User: The target is an Hpt domain-containing protein from a Calditrichota bacterium.

Target sequence: MEIQSILDREELFERLDNDYELLQELIEMFLEDYPSLVSEIESAVASKNSENLKIAAHTLKGSVGNFCAQGAFDAAFVLEQCGSKNDFSQIDVQLVQLRREMEQVETALKALAEEL

Starting binder: NEKELEKELKELIELFIKLFKELAKLFPNEEEFKILQSFYKLALYLIRYFEKSKNNEKTLKRVIRLFARLVYKVRERLKKAKQ

The predicted pose of the binder on its target:
Amino acid sequence: MEIQSILDREELFERLDNDYELLQELIEMFLEDYPSLVSEIESAVASKNSENLKIAAHTLKGSVGNFCAQGAFDAAFVLEQCGSKNDFSQIDVQLVQLRREMEQVETALKALAEEL
Amino acid sequence: NEKELEKELKELIELFIKLFKELAKLFPNEEEFKILQSFYKLALYLIRYFEKSKNNEKTLKRVIRLFARLVYKVRERLKKAKQ
């Protein structure tokens, strides 16, 4: 999987003012932080807590958006909408999609950090 | 200590807001506006990260360092915009 297909690198660098040291720090912080955000989403799904799902998915959406990761952003947005609508009918499928997108983001960010 | 670091972070947040407002008033073009939005979103992310990780001195020092870098970037852009 190519980094460019997961992360919009050109947009990411532009938005961070080509500050590669800042980007490295943000990558490290995100890689430490995102597993707990995903866990919060999974917990909200398991308990069918629509408000917590909305909040946790919104938070993850913002975090992956900072890295211009459109696929993960869209997957988090779908889960946020599930929370907003109290609609758990397709939730297992949406969780699988989120996990797939997050694995790809993690791989892409690790590769990007090594490149920097 | 933690109380001194929290005061430092609060001061950085206040300074960021002041400088950000000054820079935003200079009518940024579309490219500059996207960068300013990114800095703003990063500032919010850092605040949330700090709130999630309270009572962790290492995390607080990291947030302060990154926030100070954002303040520096806004300040430098403001200086150039006023030339």

Reply: Every structure and binding outcome here is a prediction from a modelled interface, not a measurement.

User: With the starting binder as the template, is complex formation favoured or disfavoured by R62->K and R69->Y in helix 3?

Reply: Disfavoured, the predictions say. Binder R62 lies against target M29 and forms a salt bridge with E32, whereas lysine pairs with E25 and E28. At 69, tyrosine trades salt bridges with target D19 and E21 for a hydrogen bond to D19. This candidate cannot separate their effects, and the template stays.

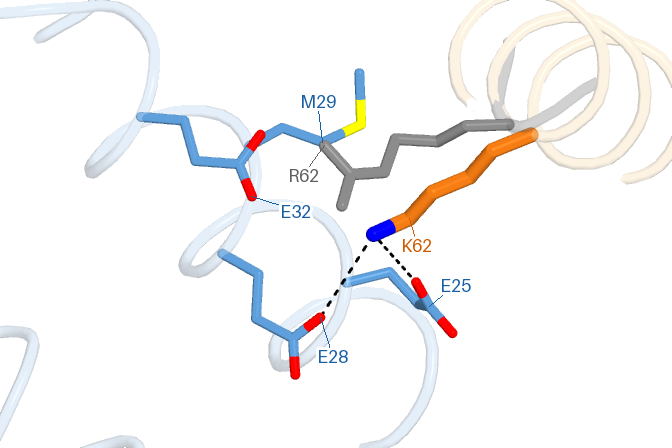
R62->K near target E25, E28, M29 and E32, with the old side chain gray, the new one orange and target residues blue. Only one of the repeated predictions is pictured each time, with dashes for its possible hydrogen bonds; only those that persist from model to model count as bonds in the text.

User: My colleague thinks R69->Y alone binds more poorly than the template. Is that true?

Reply: No, predicted binding is comparable. The ring rests against target D19 and L22 and hydrogen-bonds to D19, which may offset the lost charge pairing. The previous decline therefore seems to involve K62, alone or in combination. The template is unchanged.

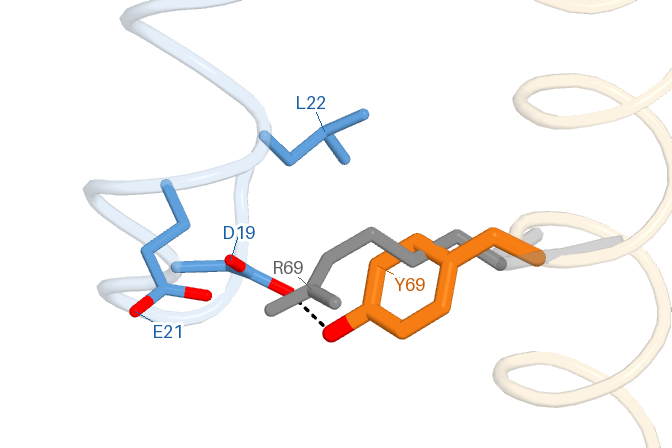
R69->Y beside target D19, E21 and L22.

User: If we introduce L42->F in helix 2 and K73->L in helix 3, should we expect improvement?

Reply: No, expect no meaningful change. Phenylalanine keeps leucine's contacts with target L26 and N66 and reaches L16 and F67. Meanwhile, binder position 73 loses its salt bridges to target D17 and D19. A hydrophobic gain may cancel an electrostatic loss, and neither change is kept.

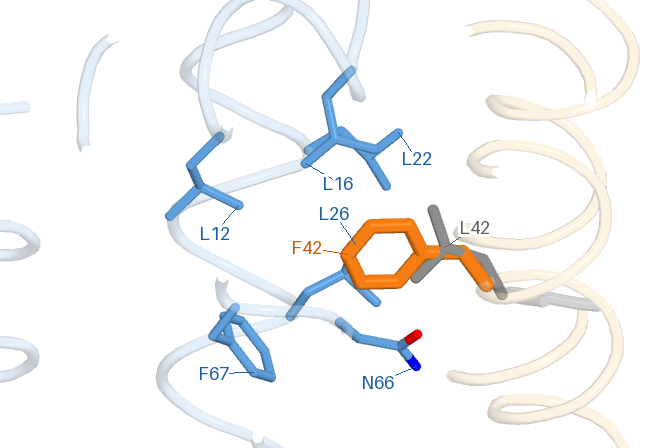
L42->F among target L12, L16, L22, L26, N66 and F67.

User: Do Y45->V in helix 2 and L70->F in helix 3 favour the complex?

Reply: They disfavour it in the model. Binder Y45 covers target M29 and S63 and hydrogen-bonds to D33, while the short valine only grazes that surface. F70 loses leucine's faint contact with target L22. Lost packing at 45 is a plausible cause, though not isolated. Both are dropped.

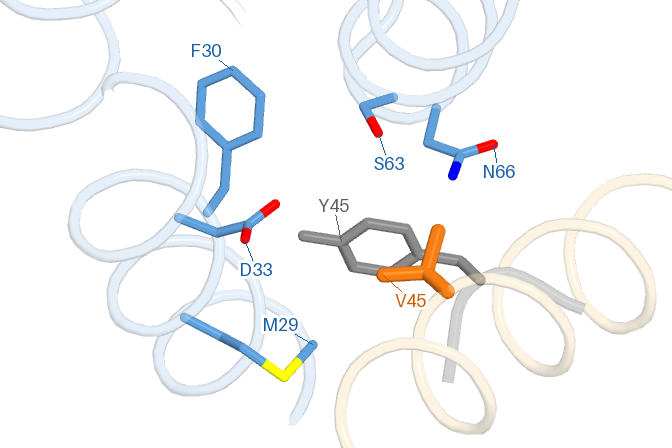
Y45->V near target M29, F30, D33, S63 and N66.

User: My colleague suspects that Q37->D in helix 2 weakens binding. Do you agree?

Reply: No, it is predicted to bind more strongly. The binder's glutamine has no lasting contact with the target, but aspartate forms a salt bridge with target R15. Giving this positive residue an acidic partner probably explains the gain. This candidate becomes the template.

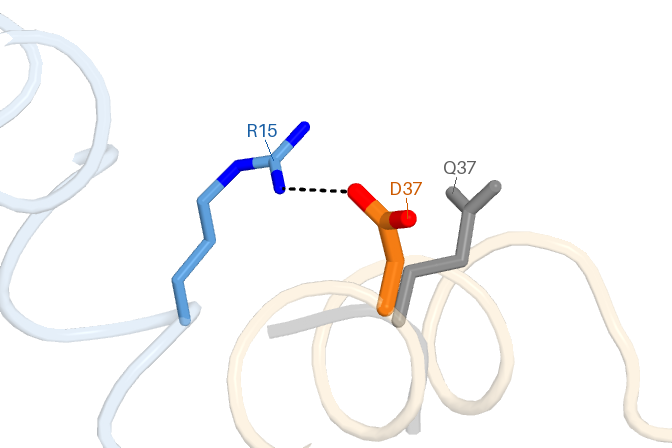
Q37->D beside target R15.

User: Should we expect improvement from L46->W in helix 2 with K73->L?

Reply: No, expect a large decline. Binder L46 touches target M29, and tryptophan extends to L22 and L26. However, L73 cannot pair with target D17 and D19, and the binder's D37 loses its bridge to R15. The bulky ring may shift the fit, though the changes share the result. The template stands.

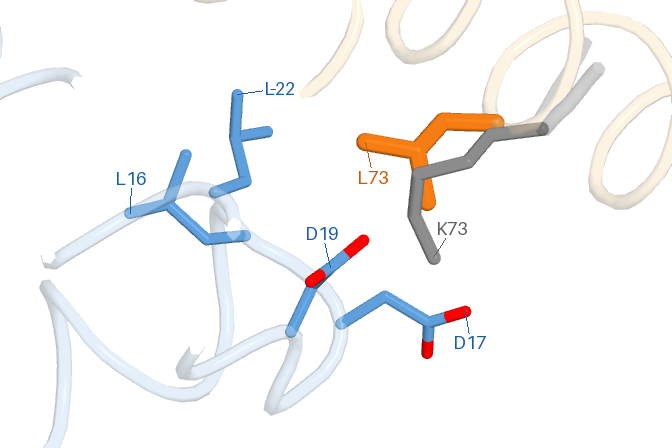
K73->L near target L16, D17, D19 and L22.

User: Is complex formation favoured by the binder changes L26->T in helix 1 and R48->N in helix 2?

Reply: Predicted formation is essentially unaffected. Binder position 26 makes no steady contact either way. R48 leans on target T59 in this template, and the shorter asparagine only brushes it, so that contact seems dispensable. Neither change is adopted.

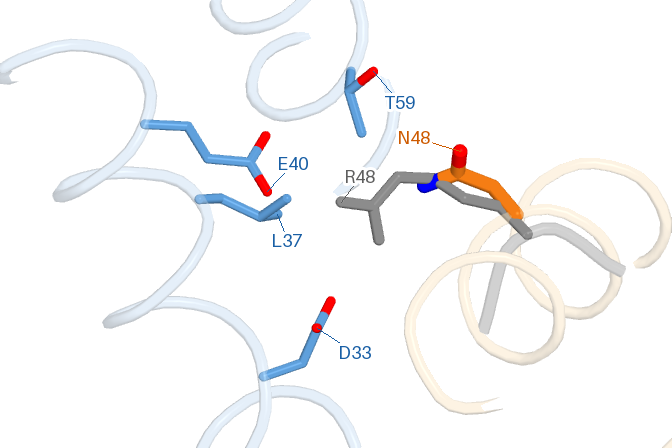
R48->N near target D33, L37, E40 and T59.

User: Is my colleague right that F39->M in helix 2 with K73->R binds more poorly?

Reply: Yes, far more poorly by prediction. R73 preserves the bridges to target D17 and D19 and adds a hydrogen bond to the L16 backbone. But M39 loses phenylalanine's light contact with target R15 and D17, and binder D37 and S38 lose their salt bridge and backbone hydrogen bond to R15. Loosening there may outweigh the new bond, although either change could cause it. Both are discarded.

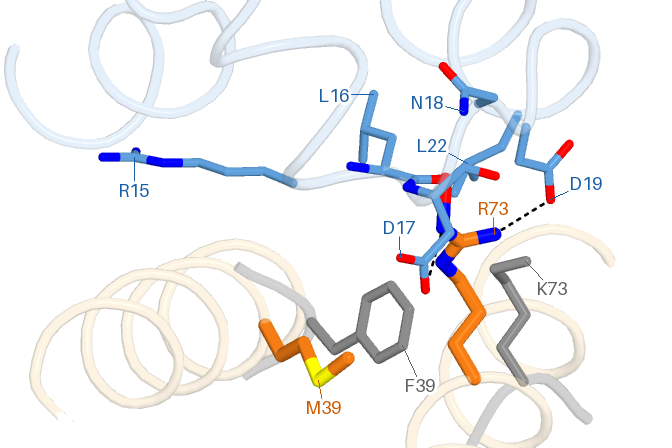
K73->R and F39->M around target R15, L16, D17, N18, D19 and L22.

User: Would R69->H with K73->E improve the binder?

Reply: No, a steep decline is expected. H69 keeps contact with target L22 and hydrogen-bonds to D19, but the salt bridges to D19 and E21 disappear. E73 replaces lysine's attraction to target D17 and D19 with a negative charge close to D19. Removing positive charge and adding repulsion likely suits this acidic loop badly. The template remains.

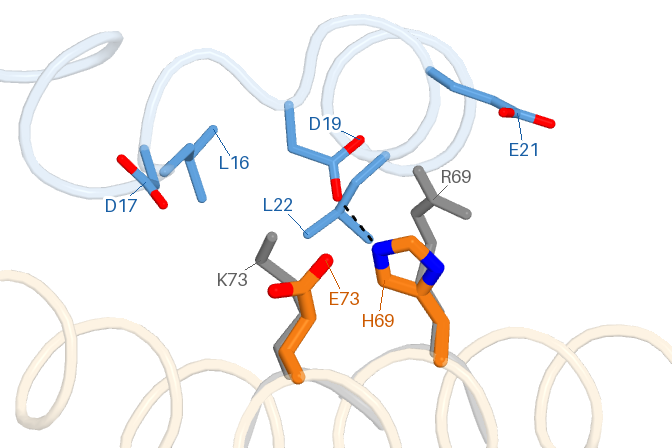
R69->H and K73->E near target L16, D17, D19, E21 and L22.

User: Does K52->R in helix 2 favour or disfavour the complex?

Reply: Neither, according to the model. Arginine retains lysine's bridge to target D33 and hydrogen bond to S36, adding a bridge to E40 and contact with L37. Binder Y45, though, loses its hold on target M29 and D33, perhaps cancelling the benefit. The template still has lysine.

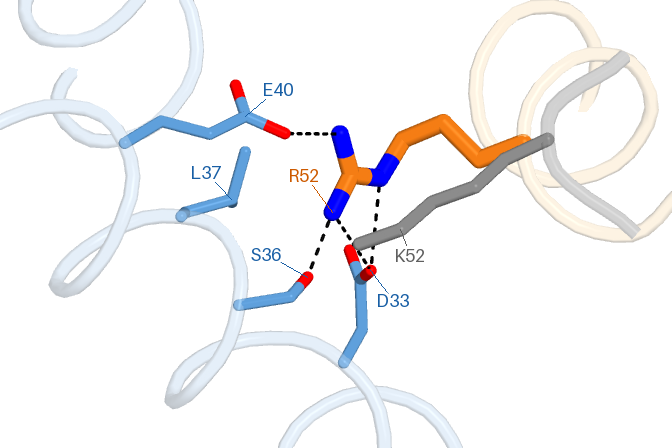
K52->R beside target D33, S36, L37 and E40.

User: My colleague expects weaker binding from Y49->V in helix 2 together with K52->R. What is your opinion?

Reply: Predicted binding is stronger. Valine keeps tyrosine's contact with target M29 but leaves D33. R52 again reaches target E40 and L37, and binder R62 gains bridges to E25 and E28. Since R52 alone is neutral, V49 makes the difference, at least in this pairing, possibly by letting the helices settle better. Both enter the template.

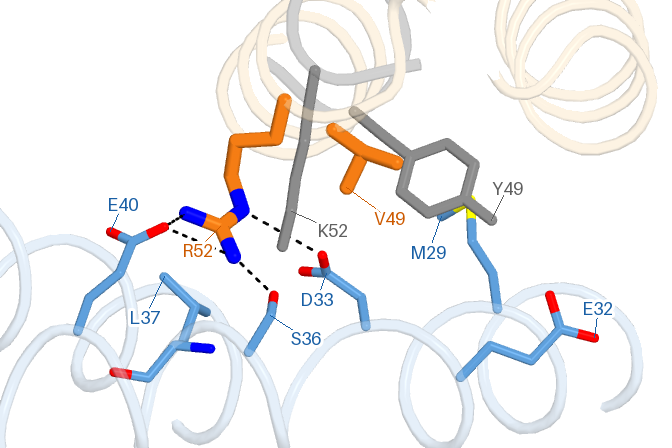
K52->R and Y49->V near target M29, E32, D33, S36, L37 and E40.

User: Should we expect a gain from P28->F in a binder loop and Y40->L in helix 2?

Reply: No, expect much the same binding. Neither position holds a contact with the target before or after, which probably explains the indifference. Binder E31 newly touches target E14, to no evident benefit. The template is retained.

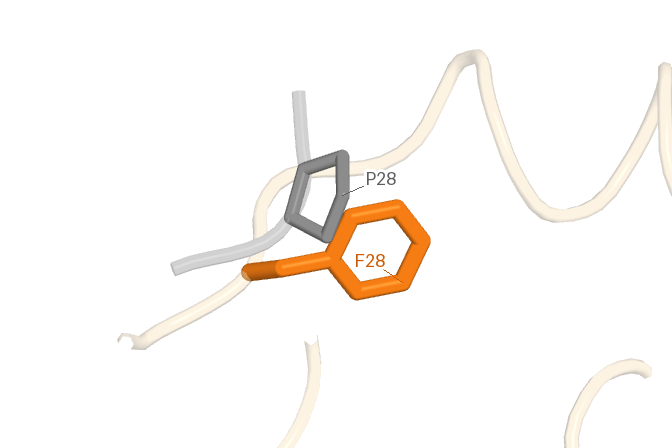
P28->F, with no target residue close enough to be drawn.

User: Is complex formation favoured or disfavoured by R65->Y and R69->N in helix 3?

Reply: It is predicted to be disfavoured. Y65 gives up the bridge to target E25. N69 loses those to D19 and E21, along with the L22 contact, and binder K73 also lets go of D17. Neutral side chains apparently fail here to replace what the arginines offer this acidic surface. Neither is kept.

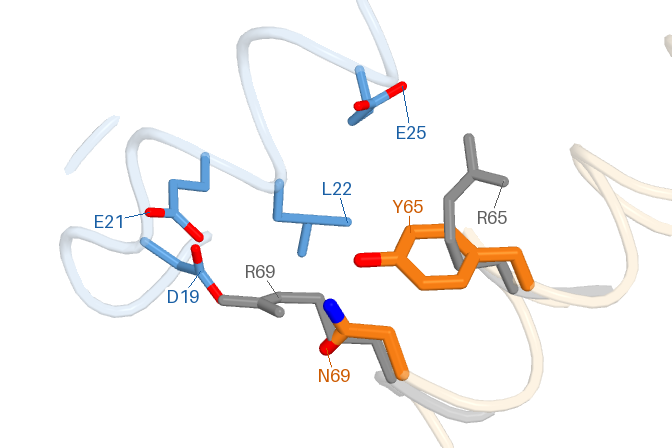
R69->N and R65->Y near target D19, E21, L22 and E25.

User: Does L42->V in helix 2 with R77->K in helix 3 bind more poorly, as my colleague believes?

Reply: No, the prediction is stronger binding. Valine stays on target L26 while releasing N66. Lysine preserves arginine's bridge to target D17 and also lies against it. Binder I35 and F39 now meet D17, and F39 meets L16, suggesting a snugger fit along the target's loop. Neither change can take sole credit, and both join the template.

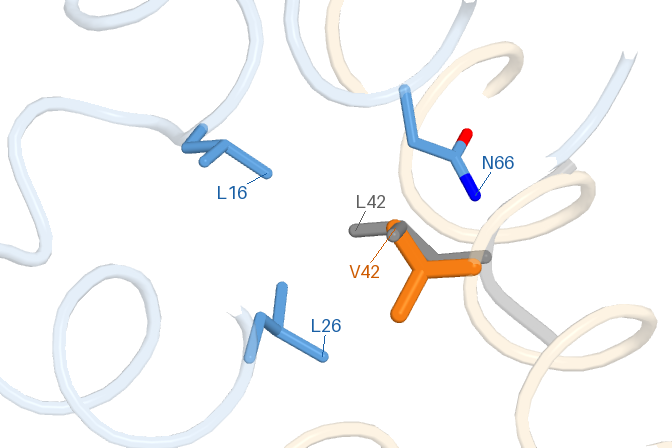
L42->V near target L16, L26 and N66.

User: On this template, should R69->Y improve the binder?

Reply: No, expect little difference. Tyrosine again swaps the bridges to target D19 and E21 for a hydrogen bond and ring contact with D19, while staying on L22. Binder V63 gains target M29, but F39 slips from L16 and D17. The exchanges appear to balance, so R69 stays.

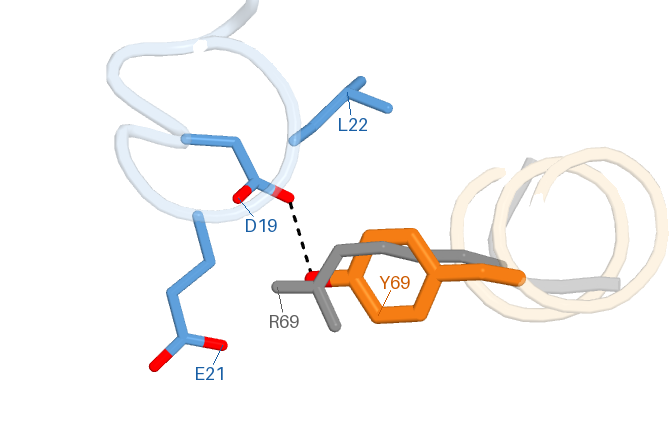
R69->Y next to target D19, E21 and L22.

User: Is the complex favoured by K34->R in helix 2 together with R69->Y?

Reply: Neither favoured nor disfavoured, by prediction. Binder K34 only skims target R15, whereas arginine bridges to E14, and Y69 behaves as before. Since Y69 alone is also neutral, the added bridge seems worth little, perhaps because water competes for it. The template carries on.

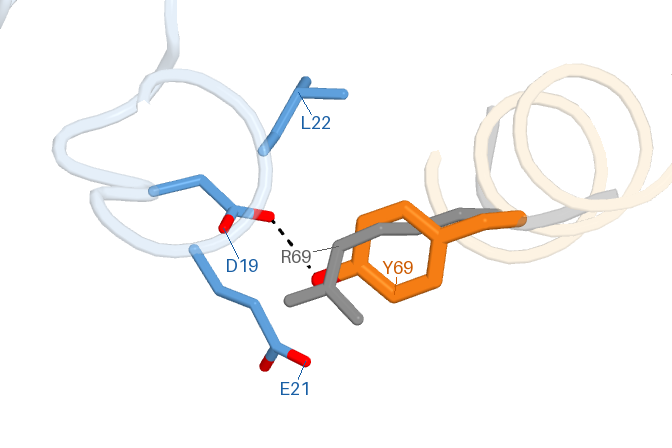
R69->Y with target D19, E21 and L22.

User: My colleague thinks T59->V in helix 3 with R69->Y weakens binding. Is that so?

Reply: No, modelled binding is comparable. Binder T59 hardly reaches target E32, and valine makes no stable contact, so there seems little to lose. Y69 repeats its contacts with target D19 and L22. Neither change goes forward.

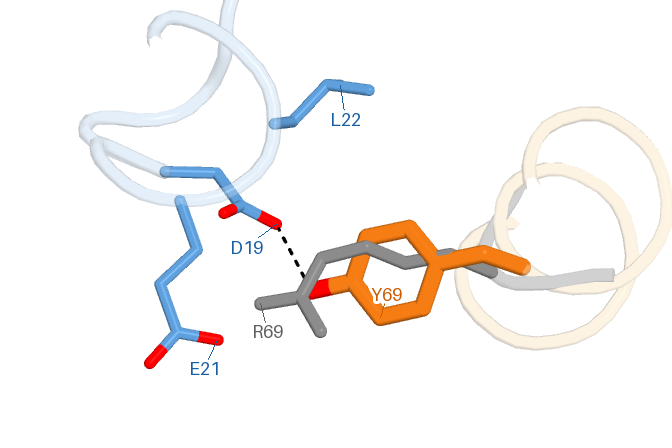
R69->Y alongside target D19, E21 and L22.

User: If we combine F39->Y with T59->V, should we expect improvement?

Reply: No, expect no real shift. Binder F39 nestles against target L16 and D17, while tyrosine sits more loosely and K73 loses its D17 bridge. V59 again stays clear of the target. The contacts do not explain why these losses cost so little. The template is unchanged.

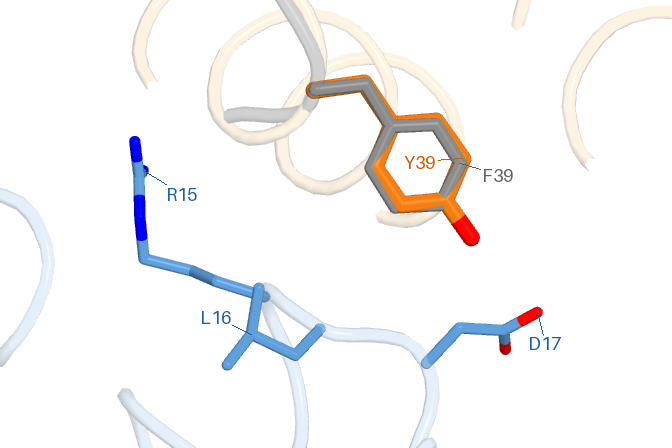
F39->Y near target R15, L16 and D17.

User: Do Y45->F and R62->K favour or disfavour complex formation?

Reply: Neither, in the predictions. Phenylalanine keeps the ring against target M29 and S63 and adds L26 and F30. Tyrosine's hydrogen bond to D33 is already absent in this template, so its hydroxyl seems expendable. K62 loses target E32 but retains E25, E28 and M29. The template stays.

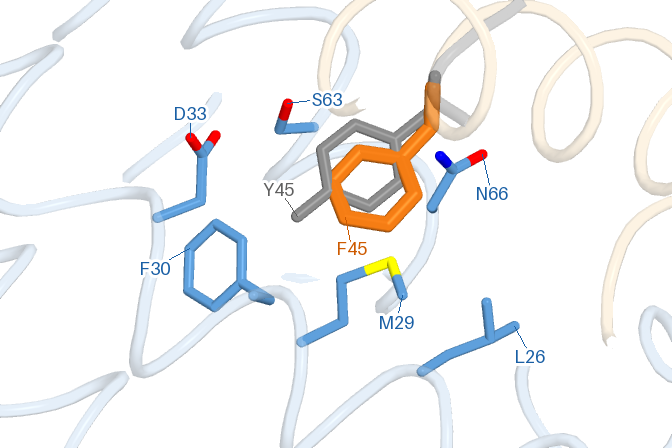
Y45->F among target L26, M29, F30, D33, S63 and N66.

User: Which design is best overall, and what does this target want?

Reply: The best carries Q37->D, L42->V, Y49->V, K52->R and R77->K. It is predicted to bind far better than the start, with a confidently modelled interface.

Final binder: NEKELEKELKELIELFIKLFKELAKLFPNEEEFKILDSFYKVALYLIRVFERSKNNEKTLKRVIRLFARLVYKVREKLKKAKQ

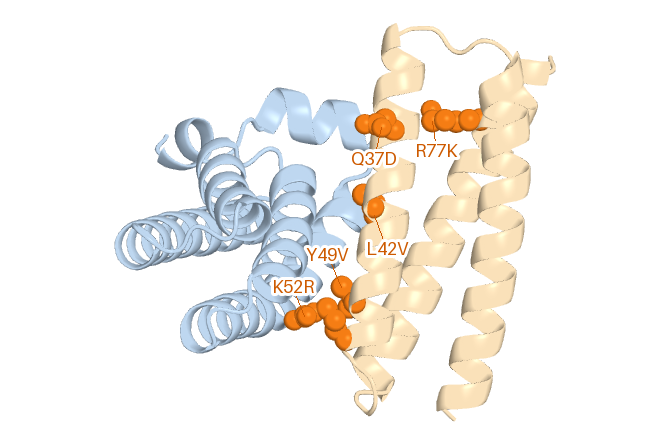
The final complex, with the target pale blue, the binder pale orange and side chains that differ from the start as orange spheres.

The predictions favour a hydrophobic centre edged with complementary charges. Binder V42, Y45, L46, V49 and L66 cover target L26 and M29. An aromatic ring suits 45, while valine suits 42 alongside K77, and 49 alongside R52. Binder I35 and F39 fit against the target stretch from R15 to D17, where D37 supplies an acidic partner for R15 and S38 bonds to its backbone.

Elsewhere they favour positive binder side chains: R52 for target D33 and E40, R62 and R65 around E25, and R69, K73 and K77 for D17, D19 and E21. Tyrosine is an acceptable substitute at 69.

Judging from combined changes, avoid an acid at 73, stripping several positive charges from helix 3, a small residue at 45 or a bulky one at 46. Above all, protect the hold on target R15, which loosens in candidates with some of the largest predicted losses.